# Side-chain swaps in a minibinder for an Acinetobacter MobA/MobL family protein

The target is a MobA/MobL family protein from Acinetobacter.

Target sequence: MAIYHCSIQPISRSDGRSIVACAAYRAGEKLECDTYGKTQDYTRKTGIEYKQIFAPVGASPDLLDRQTLWNQVEQSELKKDGSIKQEARLAKEVEVALPHELDKAQRQALVTELCQSLVKAYGGAVDVAIHAPHTHGGSDERNFHAHILMTTRTATAKGLGAKVRELDQNSTLKKI

Starting binder: MEEEKIEEILKKLLKKRTRYVKRFKKNSGPSSPSSVKEIIKFEKEMLLEILDYVGDDDVEITFI

Modelled complex:
Amino acid sequence: MAIYHCSIQPISRSDGRSIVACAAYRAGEKLECDTYGKTQDYTRKTGIEYKQIFAPVGASPDLLDRQTLWNQVEQSELKKDGSIKQEARLAKEVEVALPHELDKAQRQALVTELCQSLVKAYGGAVDVAIHAPHTHGGSDERNFHAHILMTTRTATAKGLGAKVRELDQNSTLKKI
Amino acid sequence: MEEEKIEEILKKLLKKRTRYVKRFKKNSGPSSPSSVKEIIKFEKEMLLEILDYVGDDDVEITFI
């Protein structure tokens, strides 16, 4: 039986993923994707205990709005002429199992500390959702999970800034 | 860093976490603010160490 589970992986356009769709699903929200002119509506999703966006002190307050943040990420990864950059890495996702002994307030406190530490370490915006366990869930059927989306660019007073190289790399999934 | 060395480091971190979780349960679980603070500290340190280790790669980690 696994005692700890952590998955870290990129979200990129070459995987056929829309980051606005990914963020909408994890938050159980309806978000408009400006780049593709498409509505991403996951408001019927249940089991979302908590959601929040974190950013560095002094970052543009627009980056704390989920729709604005992820649309700006989508736009920041277009080519200079506005065309799609297919290899673009849009975010790094961290999925962690939360100790099932914690209560709701304690899960939120843990996740807040994790996200604030990620903001401090890498300088981007961080969008988190806590999901309740599922009977048909993945590897941690009795655990709440935190799904953390990290921008691959810094978050600044003027919006998204430079690439954070450690978060914008080609990757291979490793199971340990 | 070699994958075997990596696995050894992660096993040490997991043992640390397991020990703290056991202490958490022993001290009446979530009713103790200091126990929760210690769990939060460990989870934060583990995540940052894993991310620092992973660097420019991706990973899925499951420990027994």
């Amino acid at each position: 039986m696994a005692i700890y589970h952590c998955s870290i992986q990129p979200i990129s356009r070459s995987d056929g993923r829309s980051i606005v769709a990914c963020a909408a699903y994890r938050a159980g929200e309806k978000l408009e994707c400006d780049t593709y002119g498409k509505t991403q509506d996951y408001t019927r999703k249940t089991g979302i205990e908590y959601k929040q966006i974190f950013a560095p002190v002094g970052a543009s307050p627009d980056l704390l709005d989920r729709q604005t943040l992820w649309n700006q990420v989508e736009q920041s990864e277009l080519k200079k002429d506005g065309s799609i950059k297919q290899e673009a890495r849009l975010a790094k996702e961290v999925e962690v199992a939360l100790p099932h002994e914690l209560d709701k307030a304690q899960r939120q406190a843990l996740v807040t500390e994790l996200c604030q530490s990620l903001v401090k370490a890498y300088g981007g915006a961080v969008d988190v959702a806590i999901h309740a366990p599922h009977t048909h869930g993945g590897s941690d059927e009795r655990n709440f999970h935190a799904h953390i989306l990290m921008t691959t660019r810094t978050a600044t007073a003027k919006g998204l800034g430079a690439k954070v190289r450690e978060l914008d790399q080609n990757s291979t999934l490793k199971k340990i | 860093m070699e994958e075997e060395k990596i696995e050894e480091i992660l096993k040490k971190l997991l043992k640390k976490r397991t020990r703290y979780v056991k202490r958490f349960k022993k001290n009446s679980g979530p009713s103790s603010p200091s126990s929760v603070k210690e769990i939060i500290k460990f989870e934060k340190e583990m995540l940052l160490e894993i991310l620092d280790y992973v660097g420019d790669d991706d990973v899925e980690i499951t420990f027994i």

All structures and binding outcomes here are computed predictions, not assay results.

## L to Q at position 47

Does this swap leave binding better or worse than in the starting design, the first parent?

Prediction: Far worse. In the binder's second helix, L47 rests against target V94, L114 and L118. The candidate has no reliable bound model, probably because a polar amide suits this hydrophobic patch poorly.

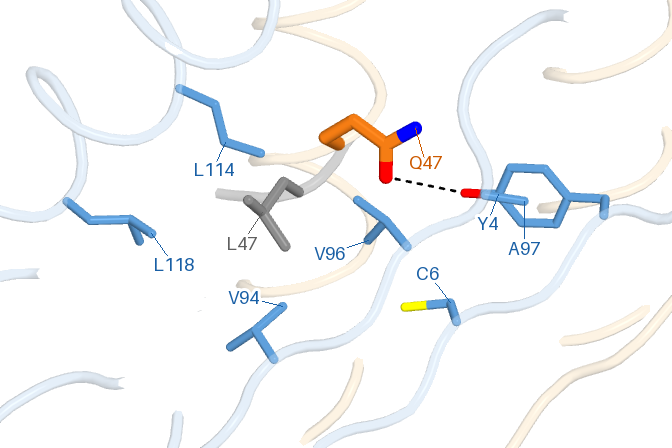
L to Q at position 47, with the old side chain gray, the new one orange and target residues, including V94, L114 and L118, blue. In every panel, a dashed line is a polar contact in that particular model; only those that persist from model to model count as bonds in the text.

## F to K at position 24, T to Y at position 62

Do these swaps hurt binding?

Prediction: Yes, they hurt. Binder F24 touches target E101, while strand residue T62 hydrogen-bonds to target H5 and, through its backbone, I176. The candidate cannot be placed confidently, and neither swap can be singled out.

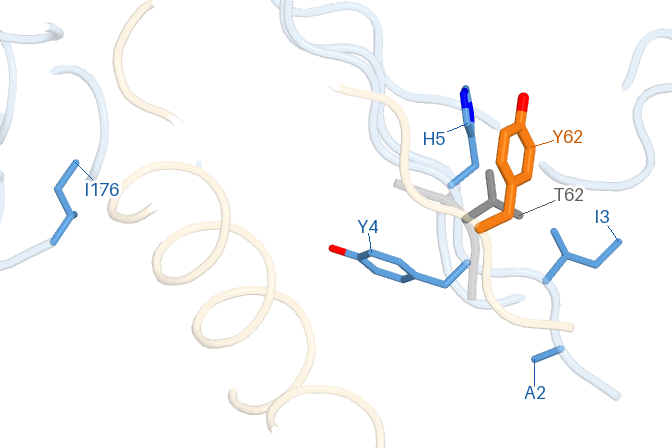
T to Y at position 62, near target H5 and I176.

## R to Q at position 17, D to Y at position 58

Does this candidate bind less or more avidly than the parent?

Prediction: Far less avidly. Binder R17 only grazes target I3 and P99, but D58 meets target Q9, P10, S171 and L173. Tyrosine may crowd the start of the binder's strand, though no dependable model shows which swap matters.

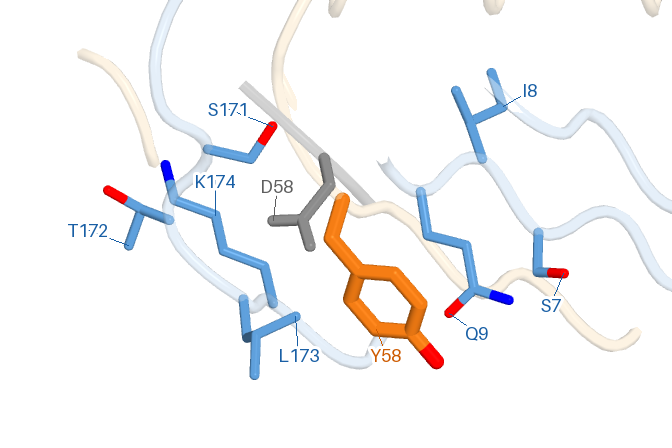
D to Y at position 58, near target Q9, S171 and L173.

## I to W at position 50

Is binding better or worse with tryptophan here?

Prediction: Worse. Binder I50, in the second helix, fits against target Y4 and I8. No convincing complex emerges with tryptophan, which is also hydrophobic but may be too bulky.

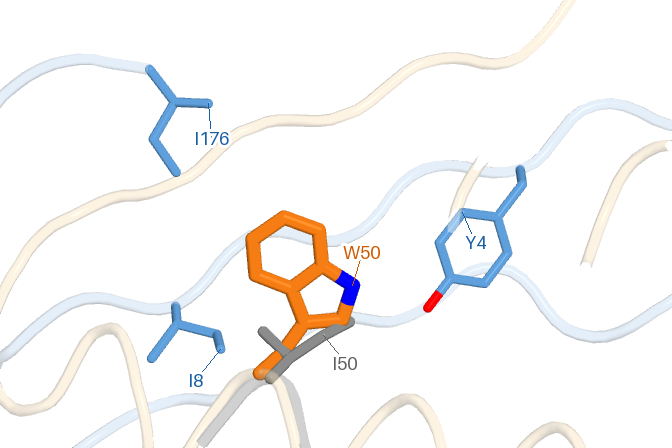
I to W at position 50, near target Y4, I8 and I176.

## R to M at position 17

Does this swap hurt binding?

Prediction: Yes, it hurts. R17, in the binder's first helix, only brushes target I3 and P99, yet uncharged methionine leaves the binder's placement uncertain. Such faint contacts do not explain the loss.

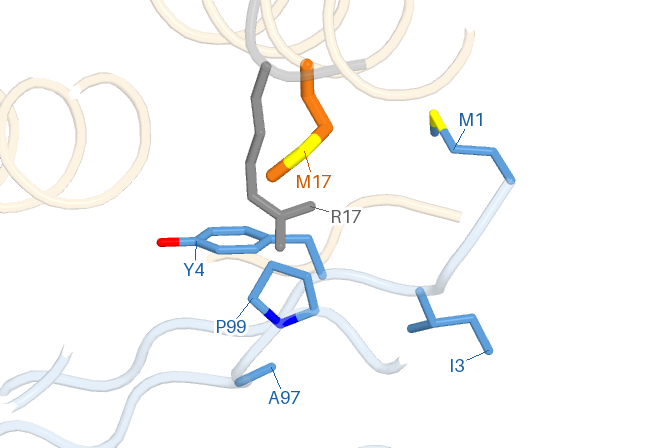
R to M at position 17, near target I3 and P99.

## D to S at position 58

Does the serine candidate bind less or more avidly?

Prediction: More avidly, and it becomes the parent. Binder S58 keeps target Q9 but gives up P10, S171 and L173. Elsewhere, binder V21, P30 and L51 gain target I3, E101 and V94, respectively. A small, neutral residue may let the whole binder settle better.

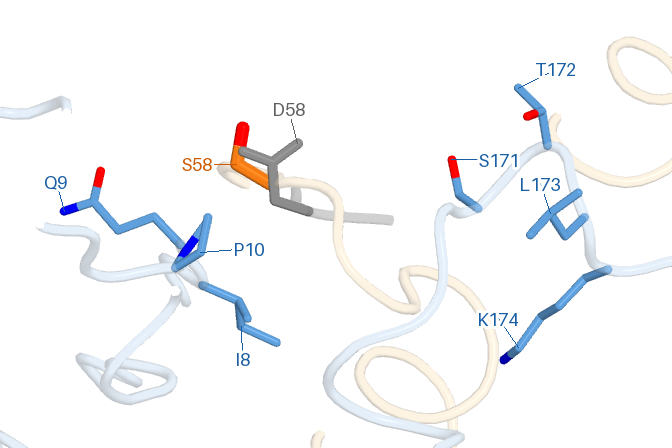
D to S at position 58, near target Q9, P10 and L173.

## L to M at position 48, D to G at position 56

Do these swaps leave binding better or worse?

Prediction: Better, and both carry forward. Binder position 48 skims target L118, A121 and Y122 either way. In the binder's loop, D56 contacts target D168 through S171, whereas G56 makes a backbone hydrogen bond to target R89. Added flexibility or lost charge may help, but neither swap is tested alone.

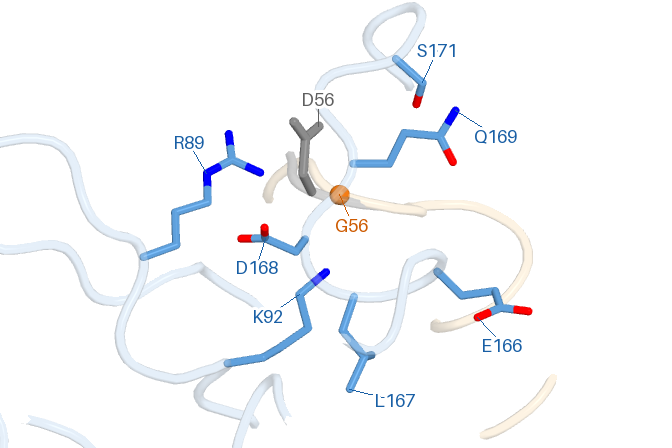
D to G at position 56, near target R89, D168 and Q169.

## L to H at position 14, K to R at position 44

Does this pair hurt binding?

Prediction: Yes, it hurts. Binder L14 lies against target Y4, while the more polar histidine finds no lasting partner. Binder R44 keeps the salt bridge to target E113 but trades L114 for S117. Either change could be responsible.

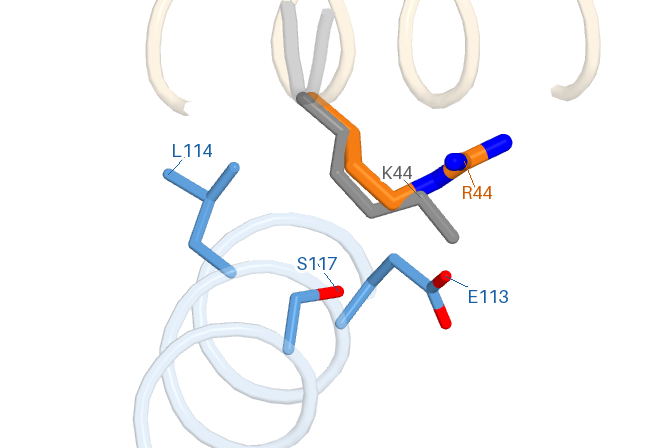
K to R at position 44, near target E113, L114 and S117.

## I to L at position 40, M to S at position 48, E to P at position 60

Does this candidate bind less or more avidly?

Prediction: Far less avidly, with no trustworthy bound structure. In the parent, I40 touches target A109, L110 and E113, M48 is peripheral, and E60 hydrogen-bonds to target H5. Proline lacks a backbone NH and often disrupts strands, making it a plausible but unproven cause.

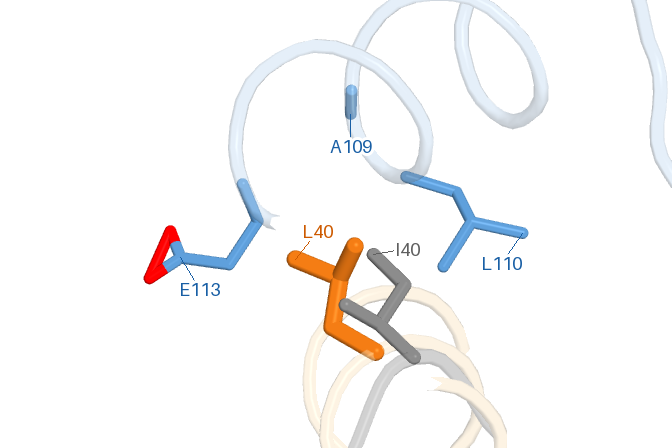
I to L at position 40, near target A109, L110 and E113.

## V to A at position 54, D to G at position 57, I to H at position 64

Is binding better or worse after these swaps?

Prediction: Better, giving a new parent. Binder A54 loosens valine's contact with target I8, loop position 57 stays in faint contact, and terminal H64 now rests on target A2. Binder E7, F24 and S58 gain target I176, L102 and L173, respectively. The credit belongs to the set.

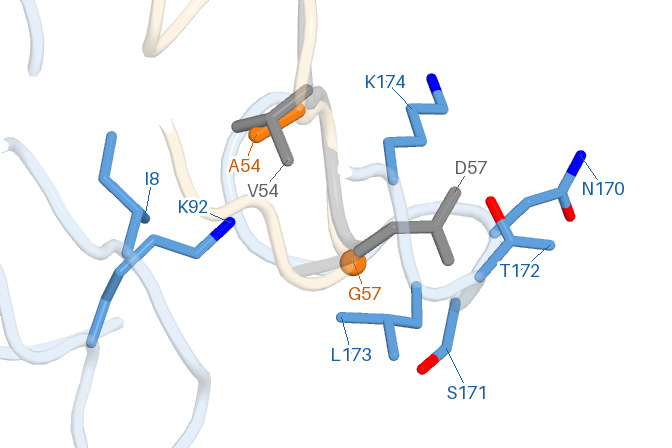
D to G at position 57 and V to A at position 54, near target I8, K92 and K174.

## K to R at position 22

Does this swap hurt binding?

Prediction: No, binding is essentially unchanged, and the parent stays. Both side chains are positive, and neither makes lasting contact with the target from this spot on the first helix.

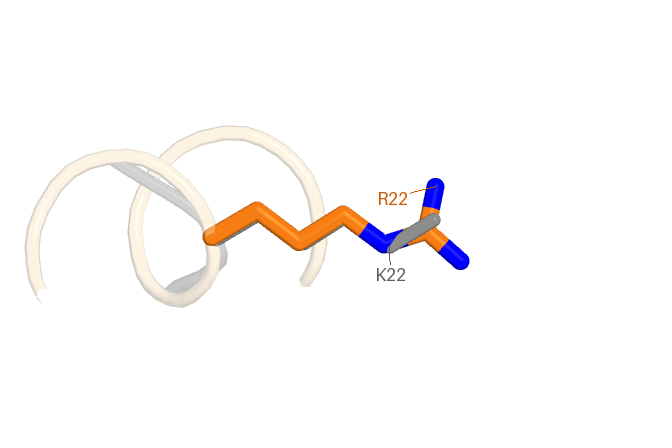
K to R at position 22, with no target residue close enough to draw.

## L to H at position 14, F to L at position 63

Does this candidate bind less or more avidly?

Prediction: Less avidly. Binder H14 loses leucine's contacts with target I3 and Y4. In the binder's strand, L63 retains target Y4 but loses the backbone hydrogen bond to I3. Both swaps thin the contacts with the target's N-terminal strand, so both may contribute.

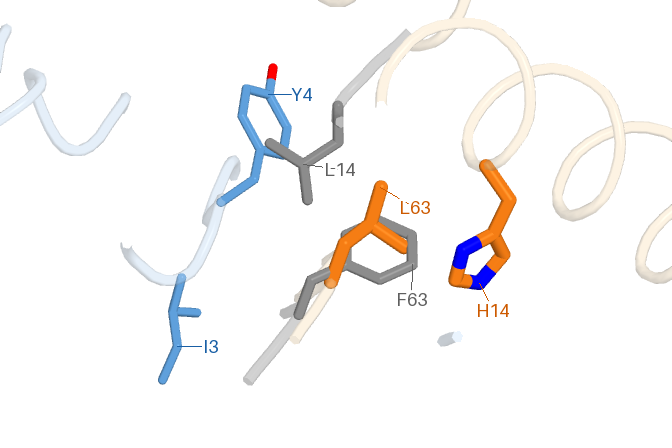
F to L at position 63 and L to H at position 14, near target I3 and Y4.

## V to S at position 21, F to Y at position 63

Do these swaps leave binding better or worse?

Prediction: Worse. Binder S21 hydrogen-bonds to target E101, where valine simply packed. Binder Y63 keeps its backbone bonds, but its packing moves from target Y4 to I3, and binder L14 and R17 lose their contacts with that isoleucine. The new hydrogen bond may not repay the disturbed packing.

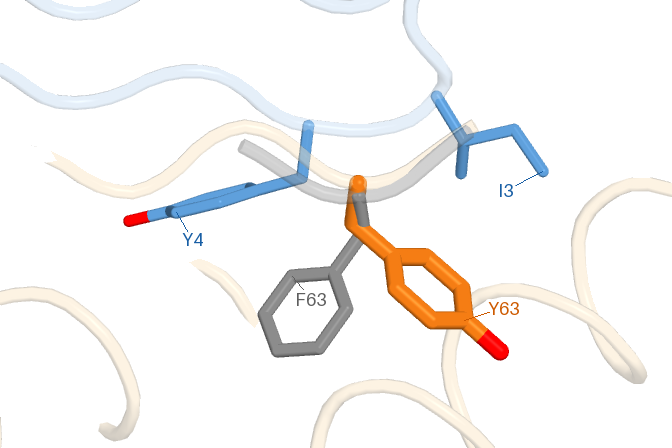
F to Y at position 63, near target I3 and Y4.

## E to T at position 43, Y to F at position 53, F to L at position 63

Does this trio hurt binding?

Prediction: Yes, severely. Binder T43 keeps target L110 and adds I3. Binder F53 exchanges target K174 and I176 for L173, and L63 loses both its packing against target Y4 and its backbone bond to I3. The losses at the two aromatic positions are plausible causes, though neither is isolated.

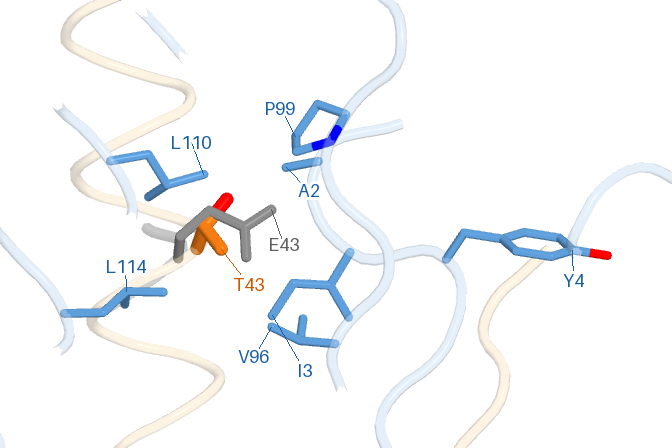
E to T at position 43, near target I3, P99 and L110.

## E to M at position 43, I to L at position 50, E to L at position 60

Does this candidate bind less or more avidly?

Prediction: Far less avidly, and the binder shifts on the target. Binder M43 gains target Y4 while L50 loses it. Binder L60 touches target I3 and H5 but lacks glutamate's hydrogen bond to H5 and the backbone pairing with K174 and I176. Extra hydrophobic surface seems a poor substitute for those bonds.

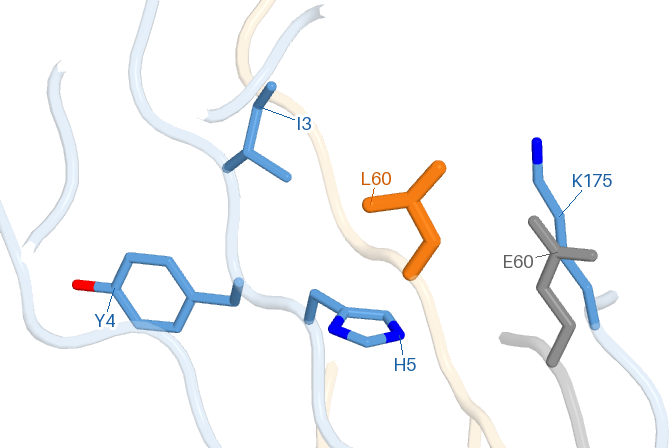
E to L at position 60, near target I3, H5 and K175, with the old binder laid onto the new pose.

## V to I at position 21, E to T at position 43

Is binding better or worse with this pair?

Prediction: Better, and both swaps join the parent. Binder I21 still meets target E101, and T43 still meets target L110. Binder I39 and K44 gain target L102 and S117, respectively, although a few other contacts lapse. Neutral threonine may suit the leucine neighbor, or isoleucine may fill more space. Since T43 also appears in a much poorer candidate, its companions evidently matter.

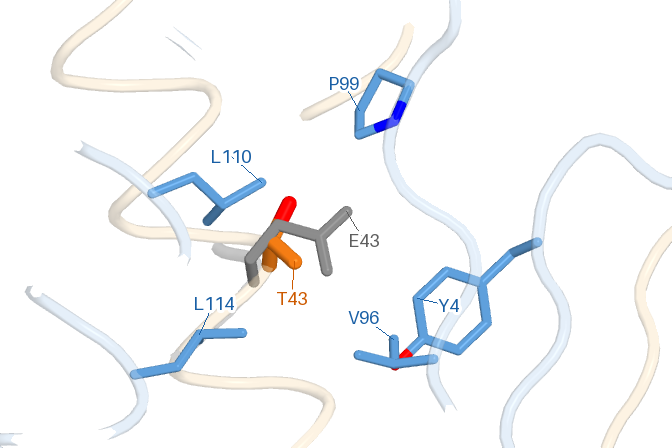
E to T at position 43, near target P99, L110 and L114.

## T to S at position 18

Does this swap hurt binding?

Prediction: No, binding is about the same, and the parent is kept. Neither residue engages the target steadily from the first helix, so the lost methyl group seems unimportant.

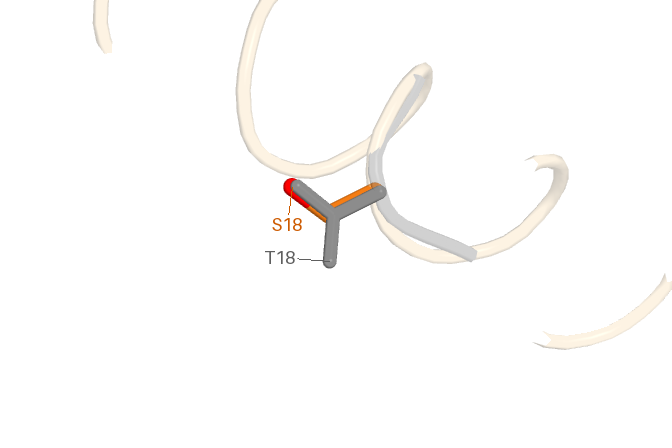
T to S at position 18, with no target residue close enough to draw.

## L to H at position 14, K to R at position 22

Does this candidate bind less or more avidly?

Prediction: Far less avidly. Binder H14 loses leucine's contact with target I3, and first-helix residues E7 and I21 lose target I176 and E101. Binder position 22 stays out of contact. Because that swap alone is neutral in an earlier parent, histidine is the likely cause.

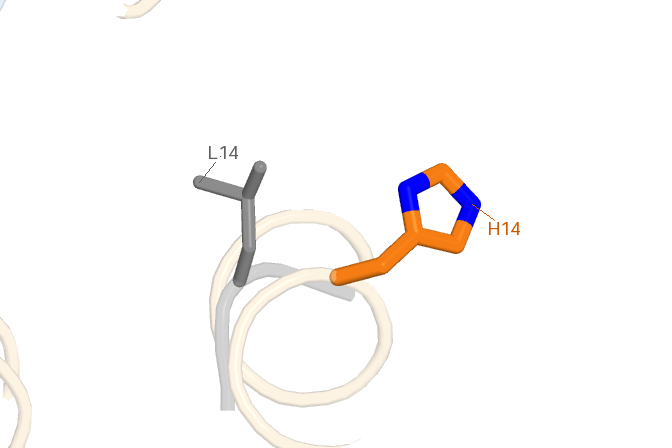
L to H at position 14, with the old binder laid onto the new pose and no target residue close enough to draw.

## K to R at position 44

Does this swap alone leave binding better or worse?

Prediction: Far worse. Like lysine, binder R44 touches target E113, L114 and S117 and forms the E113 salt bridge, so its own contacts do not explain the drop. Binder L14, L47 and I50 lose target I3, L118 and Y4, respectively, suggesting that the larger guanidinium group unsettles packing farther away.

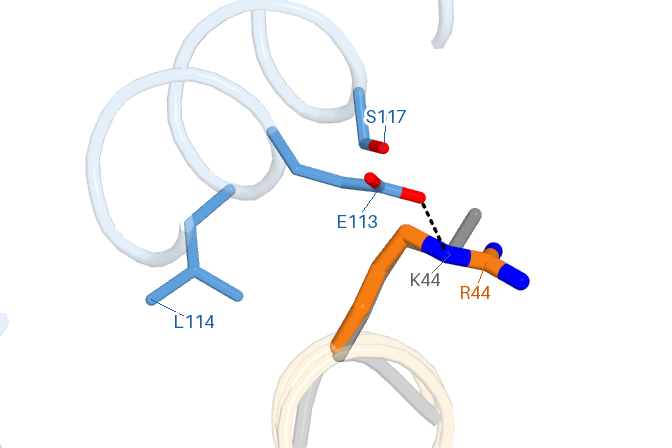
K to R at position 44, beside target E113, L114 and S117.

## What this target wants from a binder

The best design is the candidate that adds V to I at position 21 and E to T at position 43. It inherits M48, A54, G56, G57, S58 and H64, and is predicted to bind far better than the start, with a confidently modelled interface.

Final binder: MEEEKIEEILKKLLKKRTRYIKRFKKNSGPSSPSSVKEIIKFTKEMLMEILDYAGGGSVEITFH

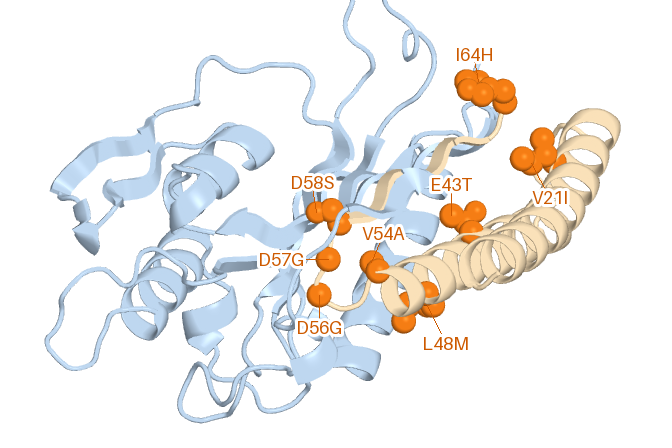
The final complex, with the target pale blue, the binder pale orange and side chains that differ from the start as orange spheres.

The predictions favor a binder strand, positions 58 to 63, whose backbone pairs with target I3, Y4, C6 and I8 on one side and K174 and I176 on the other. They favor small, neutral serine at 58, glutamate at 60 to hydrogen-bond with target H5, and phenylalanine at 63 against target Y4.

On the binder's helices, they favor hydrophobic side chains of moderate size: L14 against target I3, L47 against target L114 and L118, and I50 against target Y4, C6 and I8. Binder K44 supplies the salt bridge to target E113, R17 bonds to the backbone of target I3, and Y53 meets target K174 and I176. Glycines in place of the binder's loop aspartates, and I21 with T43, are favored too, though only tested in combinations. Binder positions 18 and 22 tolerate conservative swaps.

The predictions argue against glutamine at binder position 47, tryptophan at 50, methionine at 17 and arginine at 44. Every candidate with histidine at 14, or a replacement for binder E60 or F63, also fares worse, though always alongside other swaps.